# A minibinder against a cytochrome c domain protein

The target was a cytochrome c domain-containing protein from Nitrospirota. Its binding site lay across several helices and adjoining loops, where exposed leucines sat among charged side chains.

Target sequence: MKCPSLYVLCMLTTVYCLVMSSPSLAANERNLVRGKKLYEKYCLACHGPQGRGDGARQFDPPVADLTSSDVLLKPDSRLLKSIHDGRPNTAMDAWKSKLSDEAIRDVLAHVLTFPR

Starting binder, 73 residues: DMVFRYQLRGQNVAKKMAQLAQAGGEKGIKEAQKMMEKFIETMKEDPDPPELRQAIEQQLRQQFREIARAARS

The two are predicted to dock like this:
């Protein structure tokens, strides 16, 4: 009776493929590409290529490790606000005058893809 | 857009829960549960569709159960 196991495997594979192939996933991937380019242009020098806060320049207080649990566990709106308005008394300047709200969202999406 | 970013974060939270549970035994499992609960509370602070938030919560709780079972085996 091997047919039920093969049917279950086939069903699981089909559902998995459908989720990964949706048109919304393709749009999300385009946003990630834009976010990556913007991150490399504006953020990498301070936050490092993988967001670990190990950029070429050191600050006091140090720049955030974007791969930390603190970042993962903050509300989405708080993360966006930090980029938009900056963080007072730190080297993290406001980006609202240089990046659109959409660009800021794209940068955040890229940040959330860093290996952890 | 916000849902997508929470899905990305949910995947990373699950990865860190597995790391915590694997490295720390029962204490690590408790830390993983604490991280999961914090993340679920974090999602409630943002205005997203409650159905989508509930789906992410259910998936993450299921992943935690599997992680804890594997760590205790």

The binder's first helix ran past target Leu72, Asp76, Leu112 and Arg116, while its second covered target Leu73 and Pro75. All structures and shifts in binding described here were computed from modelled interfaces, not measured. Each candidate was made from the current lead, the best design up to that point, and compared with it.

## The first helix over the target's leucines

The first candidate, L8P/R9M, altered two neighbours in the first helix. Binder Leu8 had rested on target Leu112, while Arg9 touched target Leu72 and Leu112, formed a salt bridge with Asp76 and hydrogen-bonded to the Lys74 backbone. On this prediction, the pair made binding far weaker. No reliable binding pose emerged. Proline, which lacks a backbone amide hydrogen, may have disrupted the helix, though its effect was not isolated.

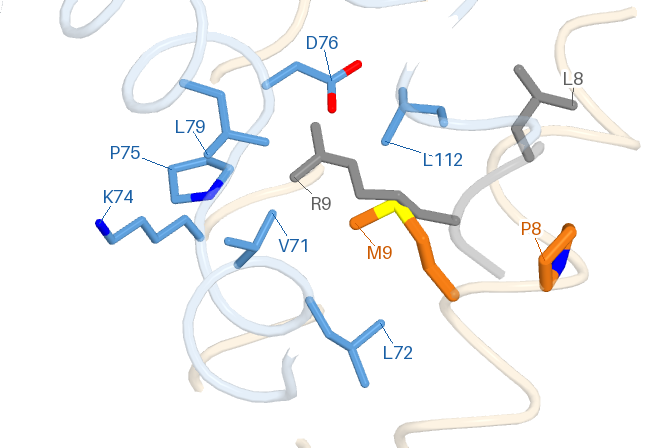
L8P/R9M beside target Leu72, Asp76 and Leu112, with old side chains gray, new ones orange and target residues blue. In every panel, a dashed line is a polar contact in that particular model; the discussion ignores those that don't recur across predictions.

F4L/L8R replaced binder Phe4, which lay against target Asn28 and Leu32, and Leu8, which met target Leu112. With both changes aboard, predicted affinity held about steady, and the lead was retained. Leu4 kept only target Asn28, while Arg8 reached Leu112 and Thr113. Elsewhere, a few contacts lapsed, including binder Asp1's salt bridge to target Arg105. Arginine's flexible hydrocarbon stem probably stood in for leucine.

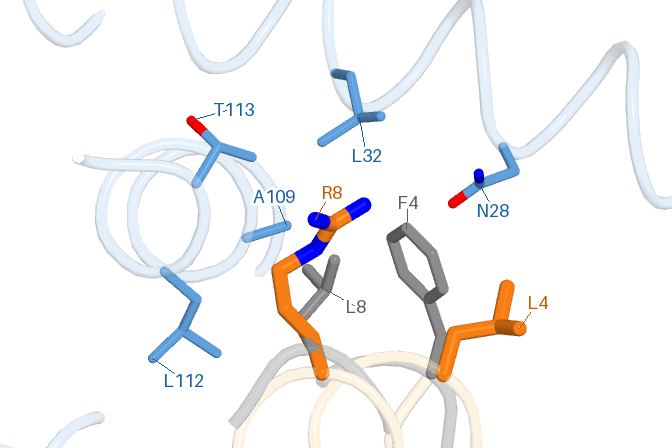
F4L/L8R with target Asn28, Leu32, Leu112 and Thr113.

R9V/N12Q changed binder Arg9, the partner of target Asp76, and Asn12, which touched target Leu72 and Arg116 and hydrogen-bonded to the Leu112 backbone. Against the current lead, modelled binding was far weaker. The binder could not be placed with confidence, so no contacts were available to explain the loss or divide it between the changes.

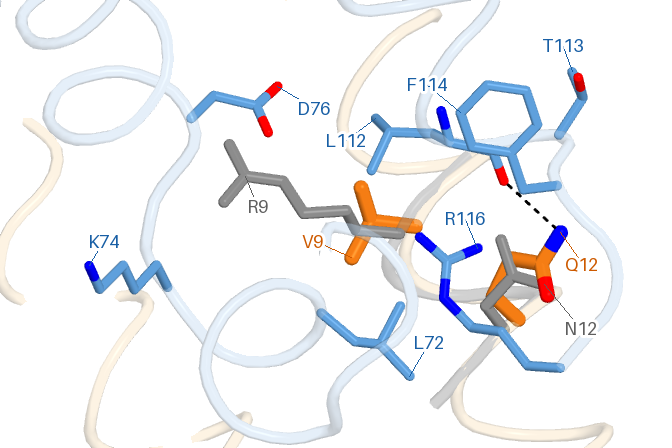
R9V/N12Q with target Leu72, Asp76, Leu112 and Arg116.

N12L/K16F put hydrophobic side chains in place of binder Asn12 and Lys16, both in contact with target Leu72 and Arg116. Binding of this variant was expected to stay about level with the current lead, which remained the starting design. Leu12 kept target Leu72 but lost Arg116 and the backbone hydrogen bond, while Phe16 met target Ser69, Leu72 and Arg116. Added nonpolar contact may have offset the missing bond.

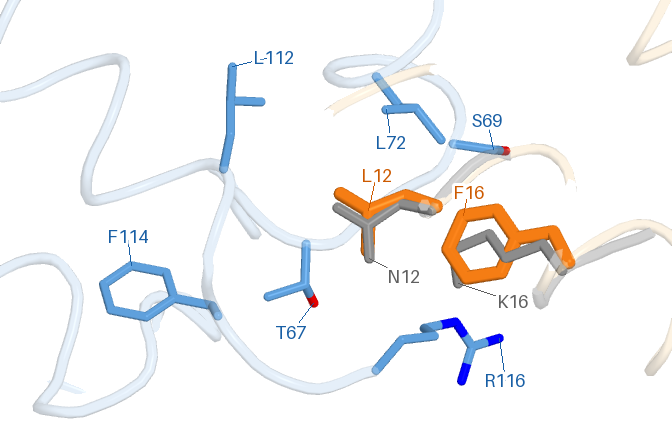
N12L/K16F with target Ser69, Leu72, Leu112 and Arg116.

## Around target Asp76 and Arg116

R9K/S73Q shortened binder Arg9, still paired with target Asp76, and replaced the binder's terminal Ser73, which had no lasting target contact. Predicted affinity stood above that of the current lead, and both changes were carried forward. Lys9 retained target Leu72, Leu112 and the bond to the Lys74 backbone but gave up the salt bridge, which thus appeared dispensable. Gln73 remained unengaged. A new hydrogen bond from binder Gln19 to the target's Arg116 backbone may have helped, but neither change could be credited alone.

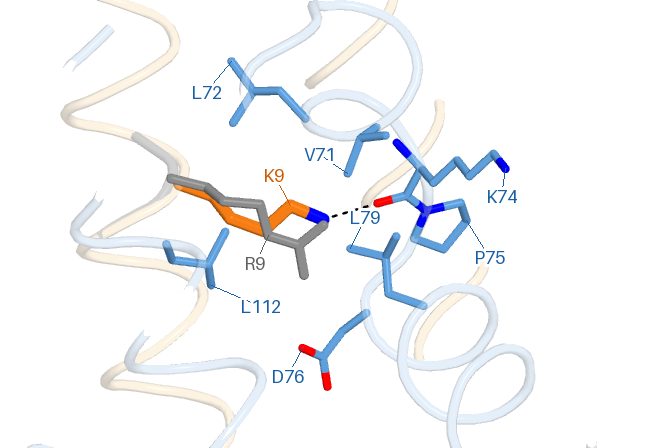
R9K with target Leu72, Lys74, Asp76 and Leu112.

K16E/D48L reversed the charge of binder Lys16, then lying against target Arg116, and replaced Asp48, a binder loop residue with no steady partner. When the pair was introduced, computed binding improved, and this candidate became the current lead. Glu16 formed a salt bridge with target Arg116, while Leu48 made no lasting contact. Turning a like-charge encounter into an attraction was the likeliest reason, although the changes were tested only together.

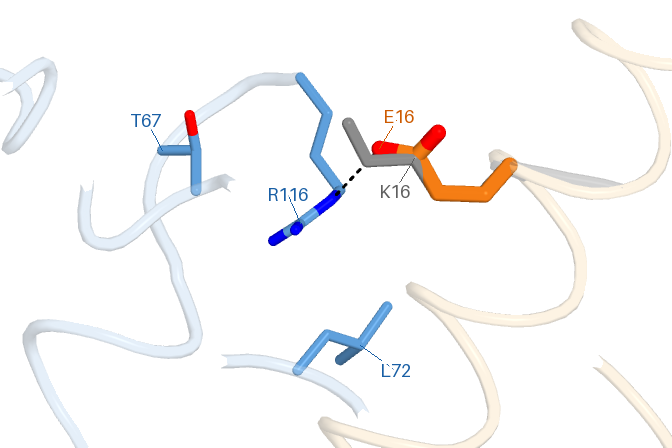
K16E with target Thr67, Leu72 and Arg116, the old binder overlaid on the new pose.

M2L/L52D changed binder Met2, which by then only grazed target Asp76, and Leu52, a third-helix residue without steady target contact. The prediction was for stronger binding, and both changes passed into the lead. Leu2 settled against target Asp76, Asp52 found no target partner, and binder Thr42 lost some packing. A closer fit at the start of the helix may have contributed, but the contacts explained the gain only partly.

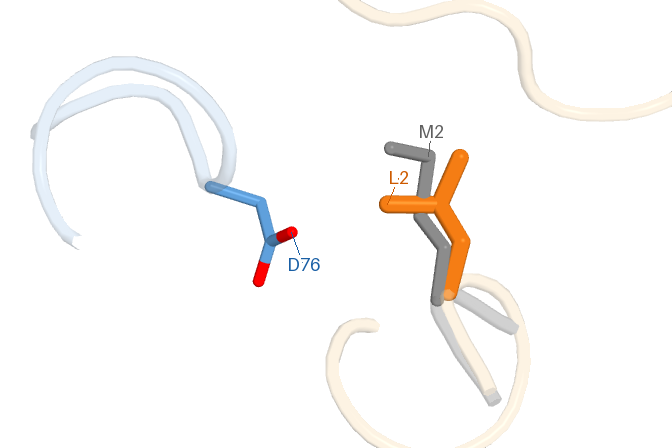
M2L beside target Asp76.

N12Q/K38I lengthened binder Asn12, bonded to the target's Leu112 backbone, and replaced second-helix Lys38, which leaned on target Leu73. With the binder carrying both, modelled affinity hardly moved, and neither was kept. Gln12 preserved the old contacts and added hydrogen bonds to target Arg116 and the Phe114 backbone, while Ile38 stayed on Leu73. The new bonds may merely have repaid the cost of displacing water and ordering a longer side chain. This tolerance cast suspicion on Val9 in R9V/N12Q, although the background differed.

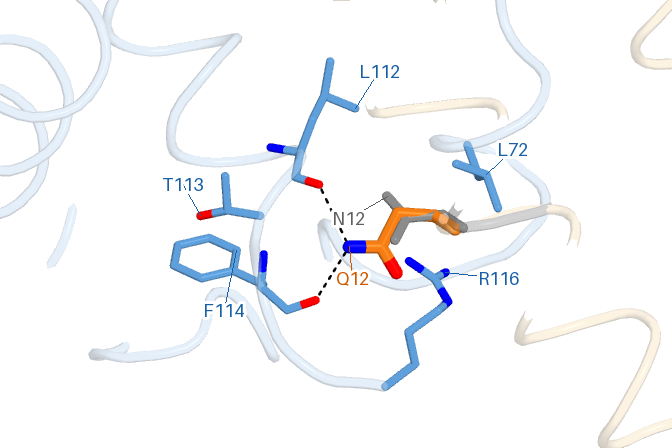
N12Q with target Leu72, Leu112, Phe114 and Arg116.

G10S/E16Q altered binder Gly10, which had no regular target contact, and neutralized Glu16, the partner of target Arg116. Binding was expected to decrease relative to the current lead. Ser10 gained no partner, and Gln16 exchanged the salt bridge for a hydrogen bond to the target's Thr67 backbone. Since glutamine is close to glutamate in size, the missing charge was the probable cause.

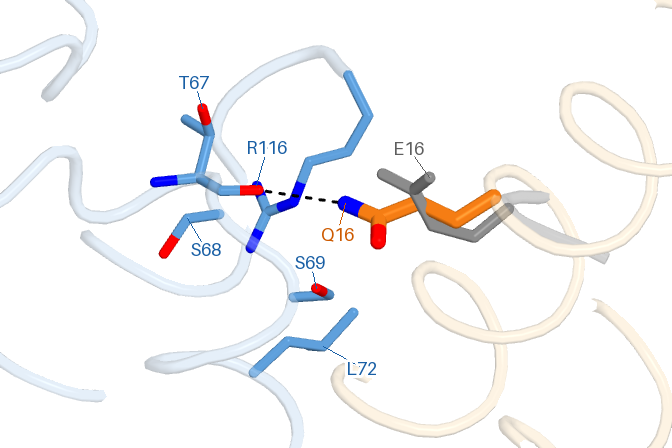
E16Q with target Thr67, Ser69 and Arg116.

E16Y/M35T replaced the same salt-bridging glutamate along with binder Met35, a second-helix contact for target Leu73. Computed affinity stood below that of the current lead. Tyr16 lay against target Ser69, Thr35 still touched Leu73, and binder Lys9 lost target Leu72. The result again suggested that the ion pair mattered, though the smaller side chain at position 35 may also have had a cost.

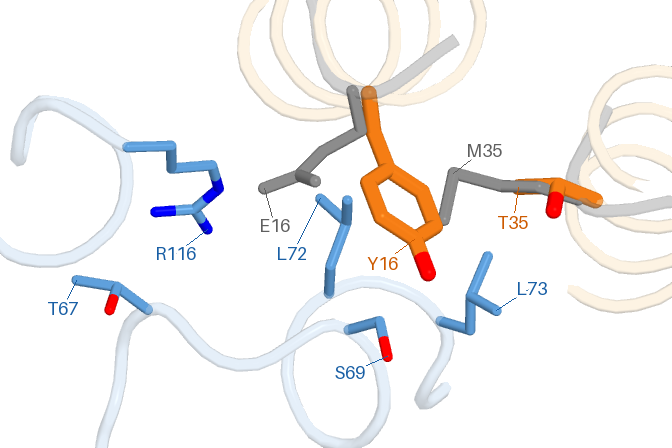
E16Y/M35T with target Ser69, Leu73 and Arg116.

## The two helices at target Leu73 and Leu112

K9T/K38Q replaced two binder lysines: Lys9, which touched target Leu72 and Leu112 and bonded to the Lys74 backbone, and Lys38, on target Leu73. Introducing them left predicted binding essentially unchanged, and the lead stood. Thr9 only brushed its two leucines and lost the bond. Gln38 kept target Leu73, although binder Phe39 slipped off it. The contacts did not explain why threonine was tolerated when the candidate with similarly shaped valine had fared so poorly.

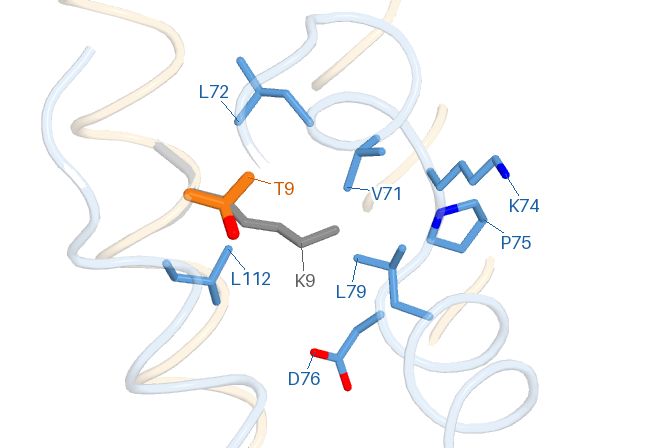
K9T with target Leu72, Lys74 and Leu112.

L8F/F39Y enlarged binder Leu8, on target Leu112, and added a hydroxyl to Phe39, on target Leu73. In the model, this made binding far weaker. Phe8 left Leu112 for target Leu32 and Thr113, whereas Tyr39 kept its partner. A rigid ring may have fitted badly where leucine and flexible arginine had been accommodated, but an unfavorably buried tyrosine hydroxyl was also possible.

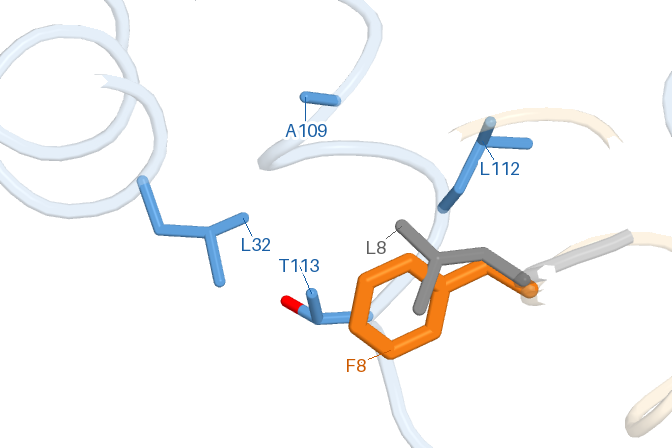
L8F with target Leu32, Leu112 and Thr113.

T42S/P49A trimmed binder Thr42, which touched target Pro75 and hydrogen-bonded to the Leu73 backbone, and replaced Pro49, a binder loop residue without a target partner. Predicted affinity held roughly steady, and the changes were set aside. Ser42 kept target Pro75 but not the bond, Ala49 stayed unengaged, and binder Phe39 lost target Leu73. That hydrogen bond therefore seemed to contribute little.

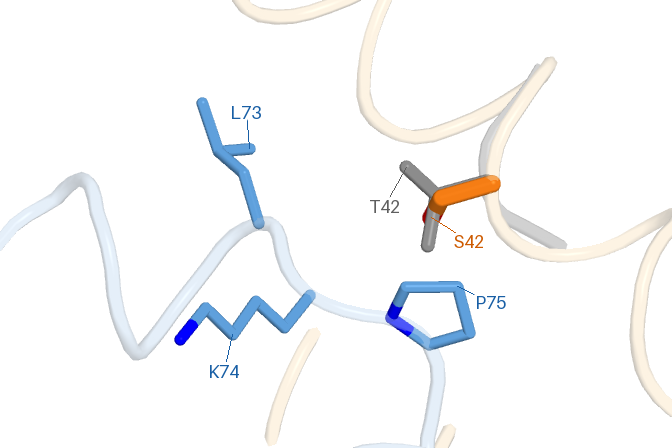
T42S with target Leu73, Lys74 and Pro75.

L2V/L8V shortened binder Leu2 and Leu8, which rested on target Asp76 and Leu112 respectively. For this variant, binding was expected to fall below the current lead. Both valines kept those partners, so the contacts offered no explanation. Valine's shorter reach and lower helix propensity could have mattered at either position.

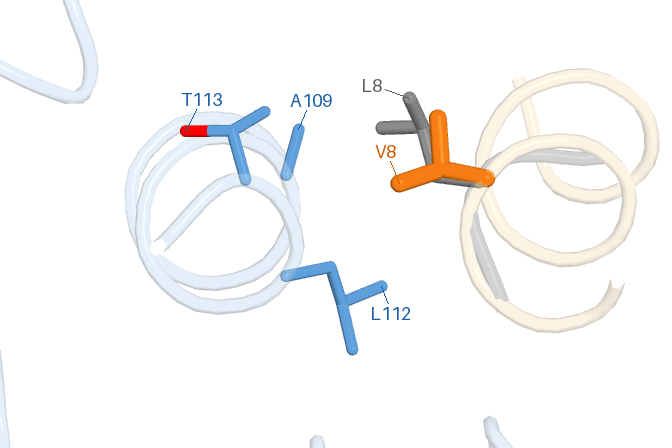
L8V with target Ala109, Leu112 and Thr113.

K9R/T42A changed binder Lys9 and Thr42, hydrogen-bonded to the backbones of target Lys74 and Leu73 respectively. Modelled affinity came out below that of the current lead. Arg9 kept lysine's contacts and added a bond to the target's Leu72 backbone, without regaining the Asp76 salt bridge. Ala42 retained only target Pro75. Serine had lost the same bond without evident cost, so a preference for lysine over arginine was plausible, though alanine could not be excluded as the cause.

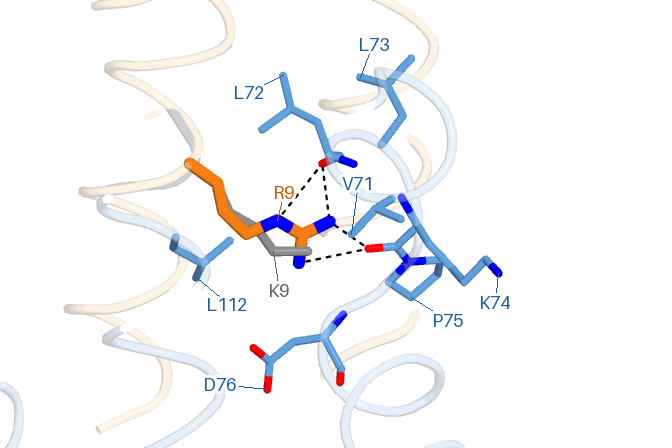
K9R with target Leu72, Lys74 and Asp76, the old binder overlaid on the new pose.

## The flanks of the first helix's footprint

D1S/Q54E changed binder Asp1, by then just skimming target Asn28, and third-helix Gln54, which had no steady target contact. Their introduction left computed binding much as it was, and they were not adopted. Ser1 grazed target Asn31, and Glu54 made no lasting contact. Both positions were probably too peripheral for these changes to matter.

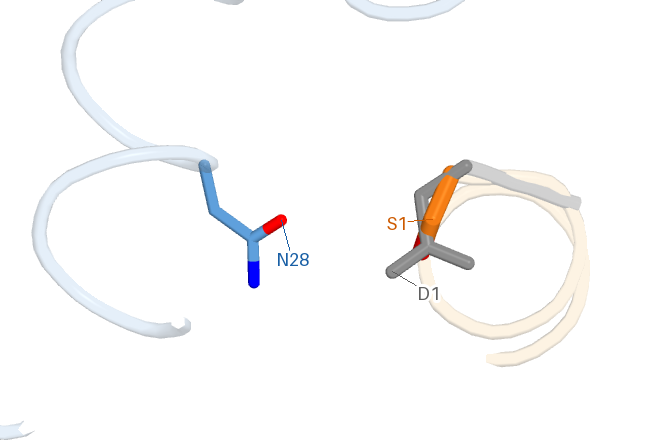
D1S beside target Asn28.

R5G/F39I replaced binder Arg5, which formed a salt bridge with target Asp76 and lay across Leu108, Ala109, Leu112 and the like-charged Arg105, together with Phe39, on target Leu73. On this prediction, binding became far weaker. Gly5 scarcely reached target Asp76 and Leu112. Ile39 kept Leu73, but binder Leu2, Met35 and Thr42 each lost an interaction. Removing arginine's charge and long stem, and placing flexible glycine in a helix, probably accounted for much of the drop, although R5G was not tested alone.

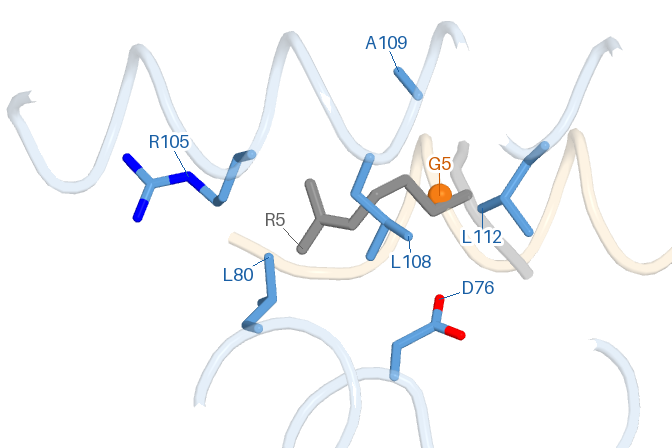
R5G with target Asp76, Arg105, Leu108, Ala109 and Leu112.

N12P/E16L replaced binder Asn12, bonded to the target's Leu112 backbone, and Glu16, paired with target Arg116. With these changes, predicted affinity fell. Pro12 kept only target Leu72, and Leu16 made glancing contact with Ser69 and Leu72. A new bond from binder Lys15 to the target's Arg116 backbone and extra packing by Leu8 apparently did not offset the lost salt bridge and the likely strain of a helical proline.

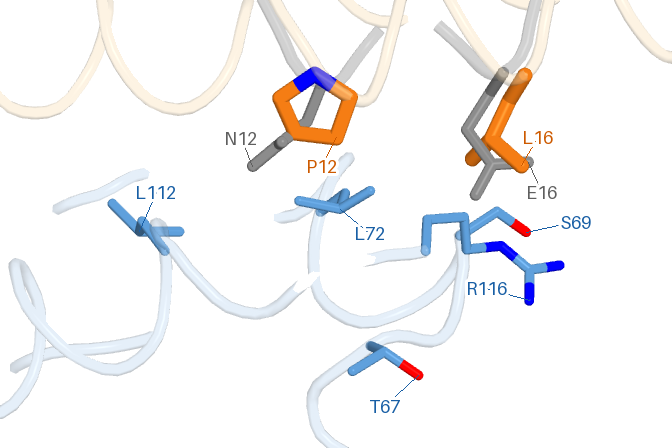
N12P/E16L with target Ser69, Leu72, Leu112 and Arg116.

## The interface as a whole

The best design was the lead established by M2L/L52D. It carried M2L/R9K/K16E/D48L/L52D/S73Q, had a confidently modelled interface, and was predicted to bind far better than the starting binder.

Final sequence: DLVFRYQLKGQNVAKEMAQLAQAGGEKGIKEAQKMMEKFIETMKEDPLPPEDRQAIEQQLRQQFREIARAARQ

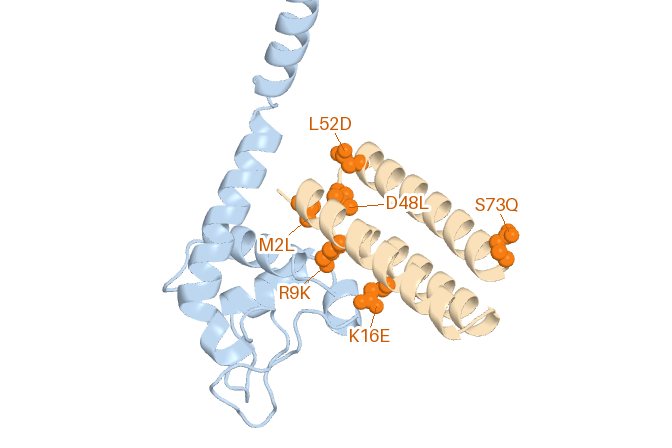
The final complex, with the target pale blue, the binder pale orange and side chains that differ from the start as orange spheres.

The predictions favored a first helix that matched the target's charges while covering its leucines. The strongest indications were for binder Arg5, pairing with target Asp76 and spanning Leu108, Ala109 and Leu112, and for binder Glu16 opposite target Arg116. On the binder, leucine suited positions 2 and 8, although a candidate with Arg8 held level. Lysine appeared preferable to arginine at position 9, and asparagine sufficed at 12, where extra hydrogen bonds brought no evident gain. In the second helix, binder Met35, Lys38, Phe39 and Thr42 covered target Leu73 and Pro75, with latitude at 38 and room for serine at 42.

The predictions disfavored candidates with proline in the first helix, glycine at 5, phenylalanine or valine at 8, valine at 9, or a neutral replacement for Glu16. Because every change came paired with another, these preferences remained inferences, firmest where several candidates agreed, as they did on a negative charge facing target Arg116.